Side-chain replacements in a minibinder against a DUF433 domain-containing protein

The starting design was a minibinder of 69 residues, with three helices and no reliably predicted position on its target, a DUF433 domain-containing protein from a Poribacteria bacterium. All structures and binding outcomes described here were computed, and none was measured.

Target sequence: MDLRDYFDFIDDTSIRIKGHRVYIDEVLEEHLKGKAPEEILYCFKNLPLEKIYATLLYYEVNKVEIDAYLQRVRQYHEKSRQEWQTTQGPTLAIVEERNRLKKERERLIAEGKFDPILDRPAS

Starting binder sequence: GPVDPAELARAKEIMNSMSPPRFARALDALAEAPEDPEDFDPADYEDVGLTLEQLEAVKIVWKHIKANQ

Predicted complex (target, then binder):
């Protein structure tokens, strides 16, 4: 089994754990704060310990690439929060465009075209 | 119809109190929200790490966005 099989690679700021609306950056940020996997388990309803360990192992095997990913995610989250604070929230058009782009990337990844983090052919 | 201004203000306050990763999940929930805000059920999003209070705030914001089209 390939560790990538645990994840949906939606775009360059969104790697989601399959079957859940939990993104790996959320799990990894708790880990980087020093939480044990069992403590992380309490943070995410219905996320099994197996998938937490898969996320941690994926990080250790791909540390350089995932550290870069985490930096992009932190910058994206901060920008999104600042835009919310200055605009009182996103417009409908922005929300719809974001959803459309996420669905297109999701489709391409499900079709096995590329791994967006490693820029390589999927297995 | 328009969202009650006091209700909207409280929802925005809840949104502004979220950590940046939690706020990003709230925006993703808005992007995935059903066309009709009355069909938004916070229980369908319990697995994203947001509290029920935070998800209710997301629903109120979504109602506001749709009402202002």
């Amino acid at each position: 089994m390939d560790l990538r099989d645990y994840f949906d690679f939606i775009d360059d700021t969104s790697i989601r754990i399959k079957g859940h609306r939990v993104y790996i950056d959320e799990v990894l940020e708790e880990h980087l704060k020093g939480k044990a996997p069992e403590e992380i388990l309490y943070c995410f309803k219905n996320l099994p310990l197996e998938k937490i360990y898969a996320t941690l192992l994926y990080y250790e095997v791909n540390k350089v690439e995932i550290d870069a990913y985490l930096q992009r995610v932190r910058q994206y989250h901060e920008k999104s929060r600042q835009e919310w604070q200055t605009t009182q929230g996103p417009t409908l058009a922005i929300v719809e465009e974001r959803n459309r782009l996420k669905k297109e990337r999701e489709r391409l990844i499900a079709e096995g075209k590329f791994d967006p983090i490693l820029d390589r052919p999927a297995s | 119809g328009p969202v009650d201004p006091a209700e909207l203000a409280r929802a925005k306050e809840i949104m502004n109190s979220m950590s940046p990763p939690r706020f990003a999940r709230a925006l993703d929930a808005l992007a995935e929200a059903p066309e009709d805000p009355e069909d938004f059920d916070p229980a369908d999003y319990e697995d994203v790490g947001l509290t029920l209070e935070q998800l209710e705030a997301v629903k109120i914001v979504w109602k506001h966005i749709k009402a202002n089209q």

Each design was made by replacing binder residues in the running best, initially the starting design, and was then compared with it.

1. E46R/V61A reversed a charge in the loop between helices 2 and 3 and shortened a side chain in helix 3. Neither original residue had an assignable partner. Predicted affinity turned out lower, and the starting design was retained. The variant also lacked a dependable placement, so no contact explained the loss.

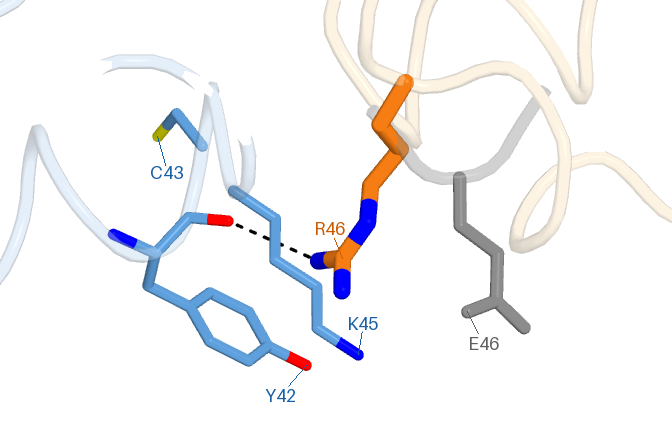
E46R is shown with the old side chain in gray, the new one in orange, and target residues Y42, C43 and K45 in blue. These views use one predicted model apiece and draw its polar contacts as dashes; the text counts only contacts that most of the models share.

2. D28E/A31L/E46N lengthened an acid and enlarged an alanine in helix 2, and removed a loop charge, all at positions with unknown contacts. Introduced into the running best, the set produced a loss in predicted binding and was dropped. How the binder sat remained uncertain.

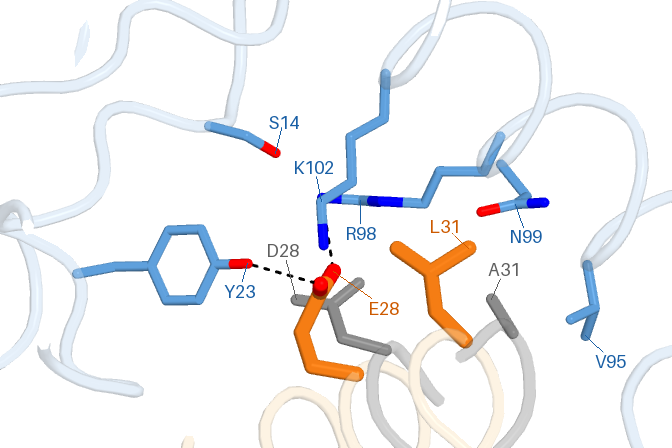
A31L and D28E are shown with target residues including Y23, V95, R98 and K102.

3. R25H/V48S/V61F altered helix 2, the following loop and helix 3, where no partners had been established. The replacements made the binder a worse predicted partner for the target and were discarded. Without a trustworthy interface, the effects of the lost charge, the more polar loop and the added ring could not be judged.

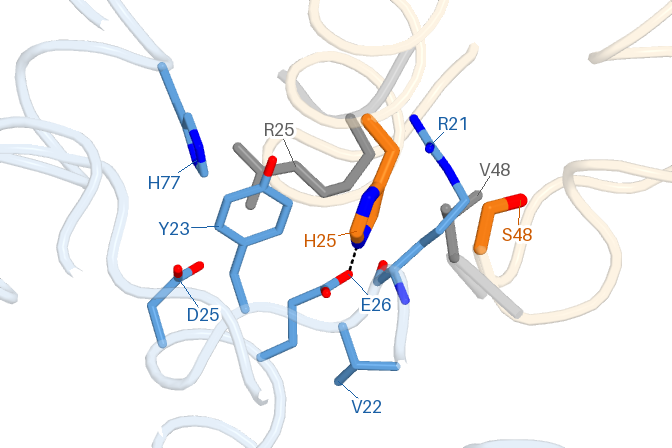
R25H and V48S appear with target residues including R21, Y23, D25 and E26.

4. A24D/E32M/I65E put acids at two nonpolar positions, in helices 2 and 3, and exchanged a helix 2 glutamate for methionine. The original contacts were undefined. The combination rendered the binder less sticky in the prediction and was not kept. Its placement was too uncertain to suggest a cause.

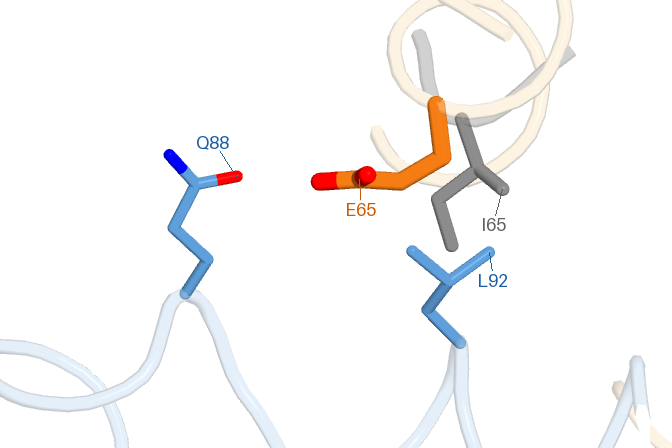
I65E is shown with target Q88 and L92, the old binder laid onto the new pose.

5. L27F/D28A/Y45T added a ring and removed an acid in helix 2, while taking a ring from the loop. None of the old side chains had a reliable partner. Computed affinity came out lower, and the running best stood. No well-defined interface emerged to account for the result.

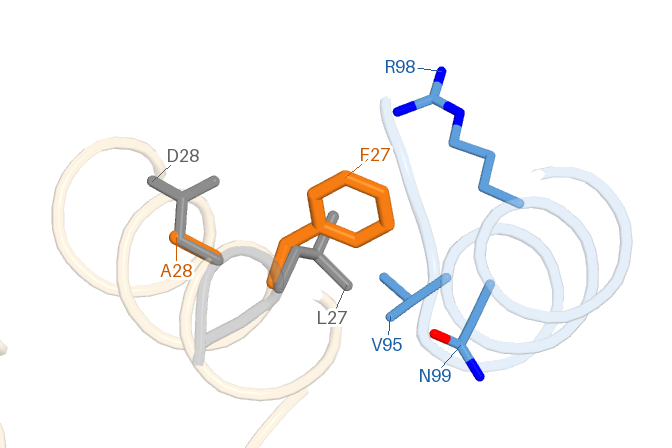
L27F and D28A are shown with target V95, R98 and N99, the old binder laid onto the new pose.

6. L27W/A31H/W62F enlarged two helix 2 residues and reduced an aromatic side chain in helix 3, all with unresolved contacts. The set produced a loss in modelled binding and was set aside. The binder's position remained doubtful, and no single replacement could be blamed.

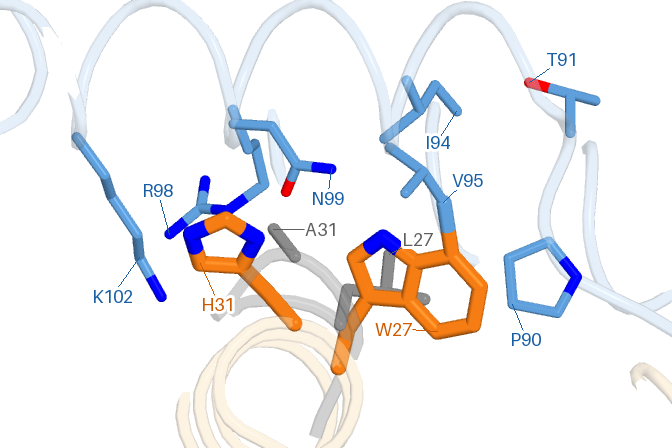
L27W and A31H appear with target residues including P90, I94, V95 and R98.

7. F23Y/L27I/I65Y introduced tyrosines into helices 2 and 3 and exchanged a helix 2 leucine for its beta-branched isomer. What the old residues touched was unknown. The binder was predicted to bind worse, and the replacements were dropped. The complex was again too poorly defined to interpret.

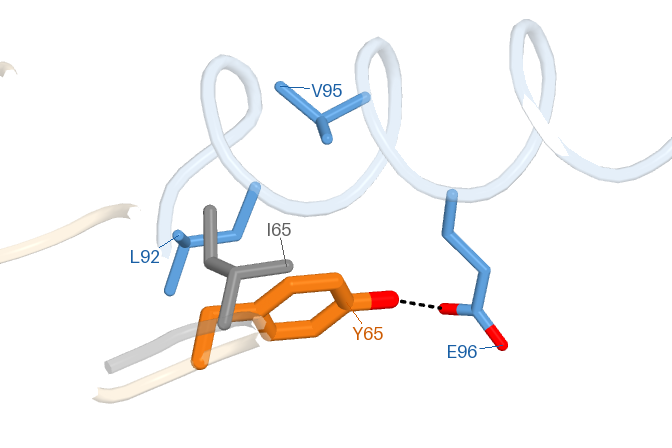
I65Y is shown with target L92, V95 and E96, the old binder laid onto the new pose.

8. D28Q replaced a helix 2 acid, of undetermined contacts, with a longer, neutral amide. This left the binder less sticky toward the target in the model, and it was not retained. No dependable placement appeared, so removing this charge was insufficient to settle the starting design on the target.

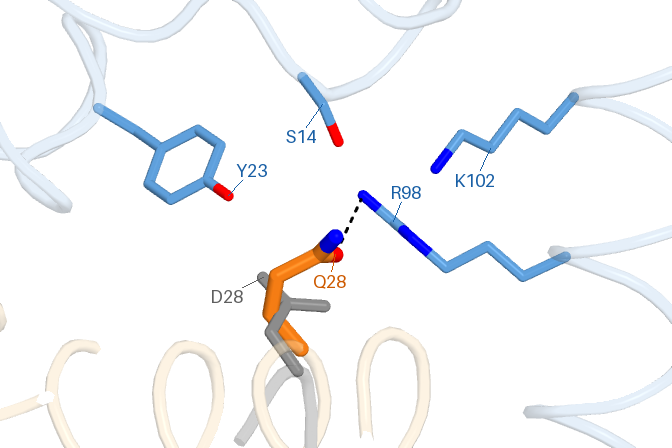
D28Q is shown with target S14, Y23, R98 and K102.

9. V61N put a polar amide in place of a helix 3 valine that had no assigned partner. Predicted affinity turned out about the same, and the starting design remained the running best. With the interface still unresolved, this tolerance said little about what the target preferred.

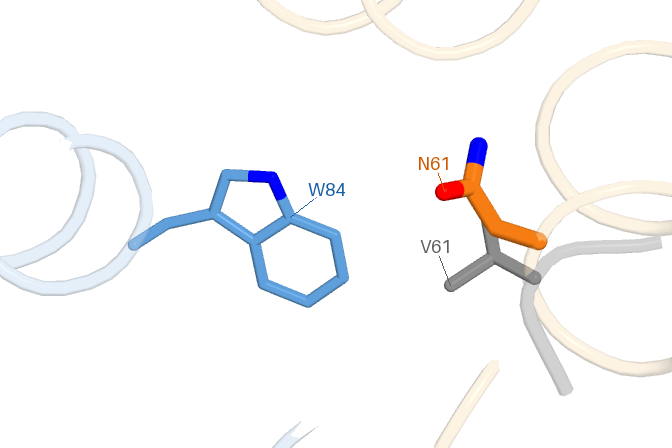
V61N is shown with target W84.

10. P20L replaced a proline near the start of helix 2, whose contacts were likewise undefined. It produced a gain in predicted binding and became the running best. The binder now took a definite position, with L20 resting against target H77, E78 and R81. Leucine reaches farther than proline and probably covered the histidine ring and the aliphatic stems of the charged residues, although a freer backbone may also have helped. The gain belonged to this replacement alone.

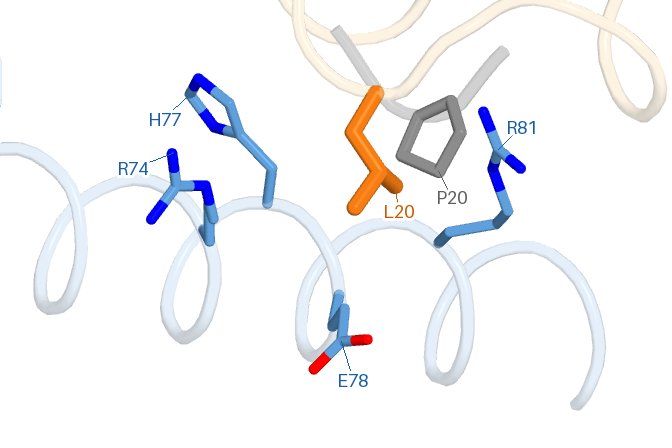
P20L is shown with target R74, H77, E78 and R81.

11. D44Y/V48M changed two loop residues that met target R21, D44 through a backbone hydrogen bond and V48 through packing. The pair made the binder bind better in the prediction and was carried forward. Y44 and M48 preserved both interactions. Elsewhere, binder L30, E32 and W62 gained contact with target W84, K102 and V95, respectively, while binder N16 lost its hydrogen bond to target W84 and binder F23 left target S80. The benefit may have come from this wider repacking, but could not be assigned to either replacement.

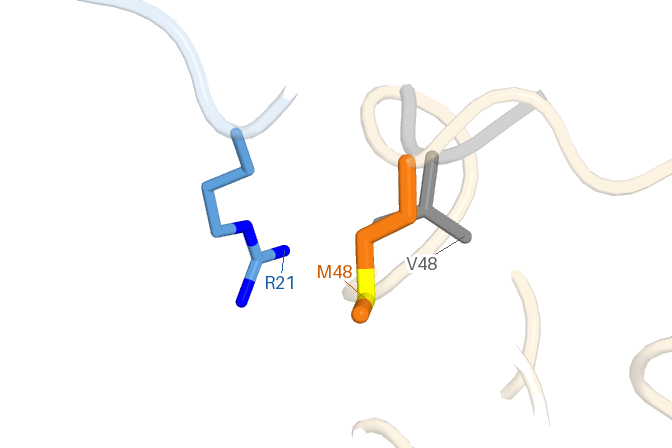
V48M is shown with target R21.

12. N16G removed a helix 1 side chain that only grazed target R81, W84 and Q85. It rendered the modelled binder less sticky, and asparagine was kept. G16 remained in faint contact with target R81 and W84, but binder L30 no longer lay against that tryptophan. Glycine tends to destabilize helices and may have loosened the support for neighboring packing.

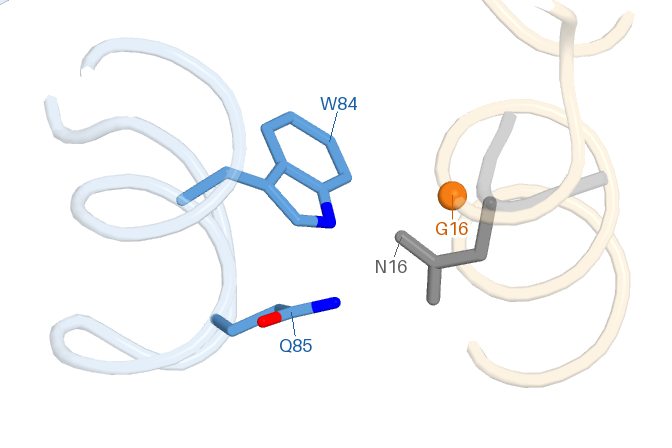
N16G is shown with target W84 and Q85.

13. M15F/D28Q/V61M changed one residue in each helix. M15 had lain against target W84, V61 against target W84 and P90, and D28 had formed a salt bridge with target R98 while touching K102. Predicted affinity turned out higher, giving a new running best. The binder shifted, with F15 and M61 both meeting target W84 and Q28 meeting target L101. Binder F23 regained target S80, and binder L27 moved from target R98 to A93 and I94, while hydrogen bonds to target Q88 and R98 were lost. Better nonpolar packing plausibly outweighed the polar losses. D28Q had been unfavorable alone in design 8, so either its effect depended on context or its companions compensated.

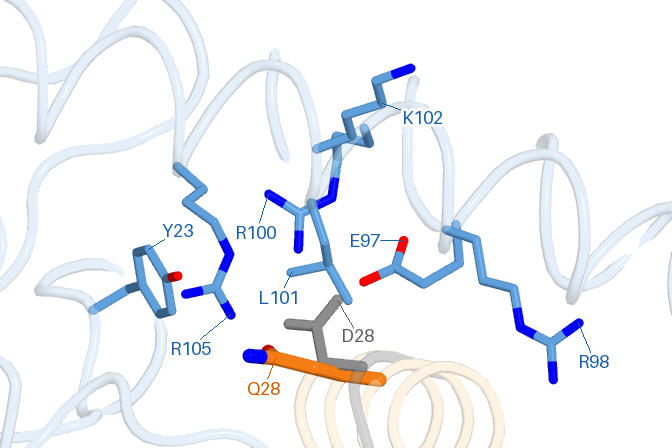
D28Q is shown with target residues including R98, L101 and K102.

14. L20F/L30F/M61V made two helix 2 leucines aromatic and restored the helix 3 valine. L20 had contacted target R74, H77, E78 and R81, L30 target W84 and I94, and M61 target W84. The set produced a large loss in predicted binding and was rejected. The binder could no longer be placed reliably. The rigid rings may have fitted poorly where leucine had sat, or the shorter valine may have left the tryptophan less covered, but these effects were not separated.

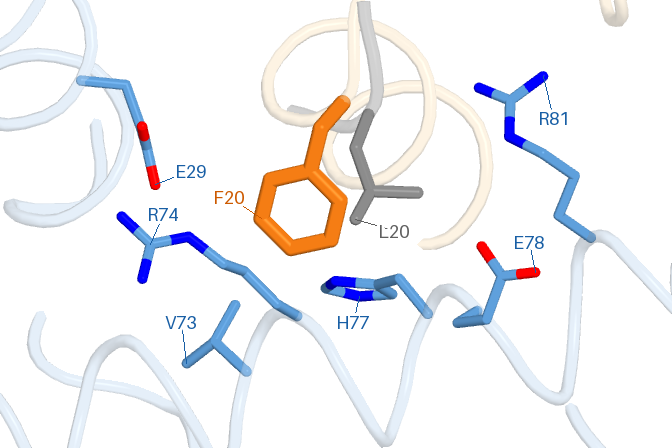
L20F is shown with target residues including R74, H77, E78 and R81.

15. D47W/G49F placed two aromatic residues in the loop, where D47 had formed a salt bridge with target R21 and G49 had brushed target C43 and F44. The binder was predicted to bind far worse, and the pair was dropped. F49 lay against target E26 and F44, but W47 only skimmed target R21 and K45. Binder Y44 and M48 also lost their interactions with target R21, and binder R22 its salt bridge with target E26. The new packing apparently could not repay the disruption around target R21, to which losing either the acid or the flexible glycine could have contributed.

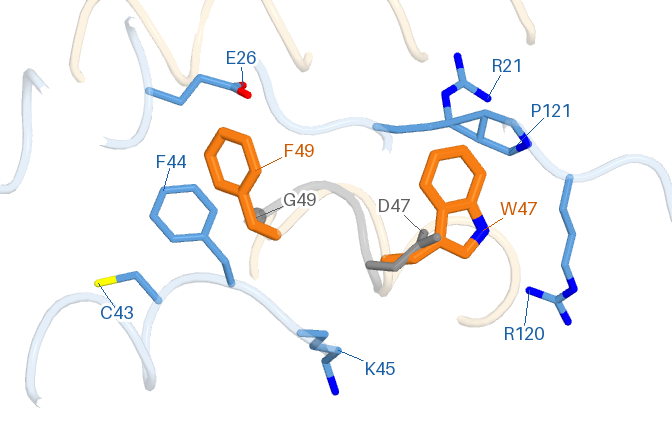
D47W and G49F appear with target residues including R21, E26, F44 and K45.

16. P21S/R22V/Q28R altered helix 2. P21 had touched target E29, R22 had formed salt bridges with target E26 and E30 while lying against F44, and Q28 had touched target L101. The replacements rendered the binder stickier in the prediction and were adopted. S21 kept the contact with target E29, and V22 had no consistent partner. R28 paired with target D25 and E26 and lay against target Y23 and E97. Binder R25 gave up target Y23 and its salt bridge with E26, taking over target E30 and F44. Binder L30 gained a backbone hydrogen bond to target R98, while binder L27 lost contact with target E97. The redistributed arginines probably matched the acidic patch better, though no replacement was tested alone.

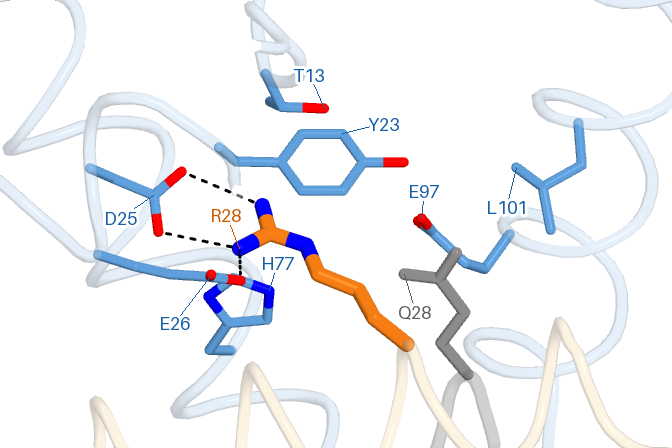
Q28R is shown with target residues including Y23, D25, E26 and E97.

Design 16 was the best overall, with a confidently modelled interface and far better predicted binding than the start. It carried M15F/P20L/P21S/R22V/D28R/D44Y/V48M/V61M.

Final binder sequence: GPVDPAELARAKEIFNSMSLSVFARALRALAEAPEDPEDFDPAYYEDMGLTLEQLEAVKIMWKHIKANQ

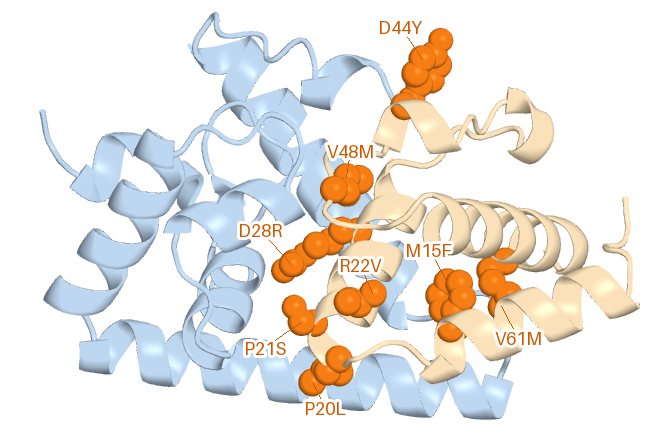
The whole final complex is shown with the target in pale blue, the binder in pale orange, and side chains that differ from the start as orange spheres.

The predictions favored an interface carried mainly by helix 2, with nonpolar support from the other helices. Leucine at binder position 20, the only replacement to give a gain by itself, suited the target surface formed by R74, H77, E78 and R81. Aromatic and aliphatic side chains at binder F15, F23, L30 and M61 gathered around target W84, while binder L27 and I65 extended the packing to target A93 and P90.

Around this core, the predictions favored complementary charges. Arginines at binder positions 25 and 28 served the target's acidic D25, E26 and E30. Acids at binder positions 32, 35, 46 and 47 paired with target R105, R98, K45 and R21, respectively. Target R21 was further held by the binder's Y44 backbone and by packing from its Y45 and M48, and target R98 by the binder backbone at positions 30, 31 and 33. Many of these contacts were never tested individually.

The predictions disfavored glycine at binder position 16, phenylalanines at 20 and 30 combined with valine at 61, and paired aromatic residues at 47 and 49. Added bulk appeared acceptable where the packing around target W84 and the network around target R21 survived, and was best avoided where it put them at risk.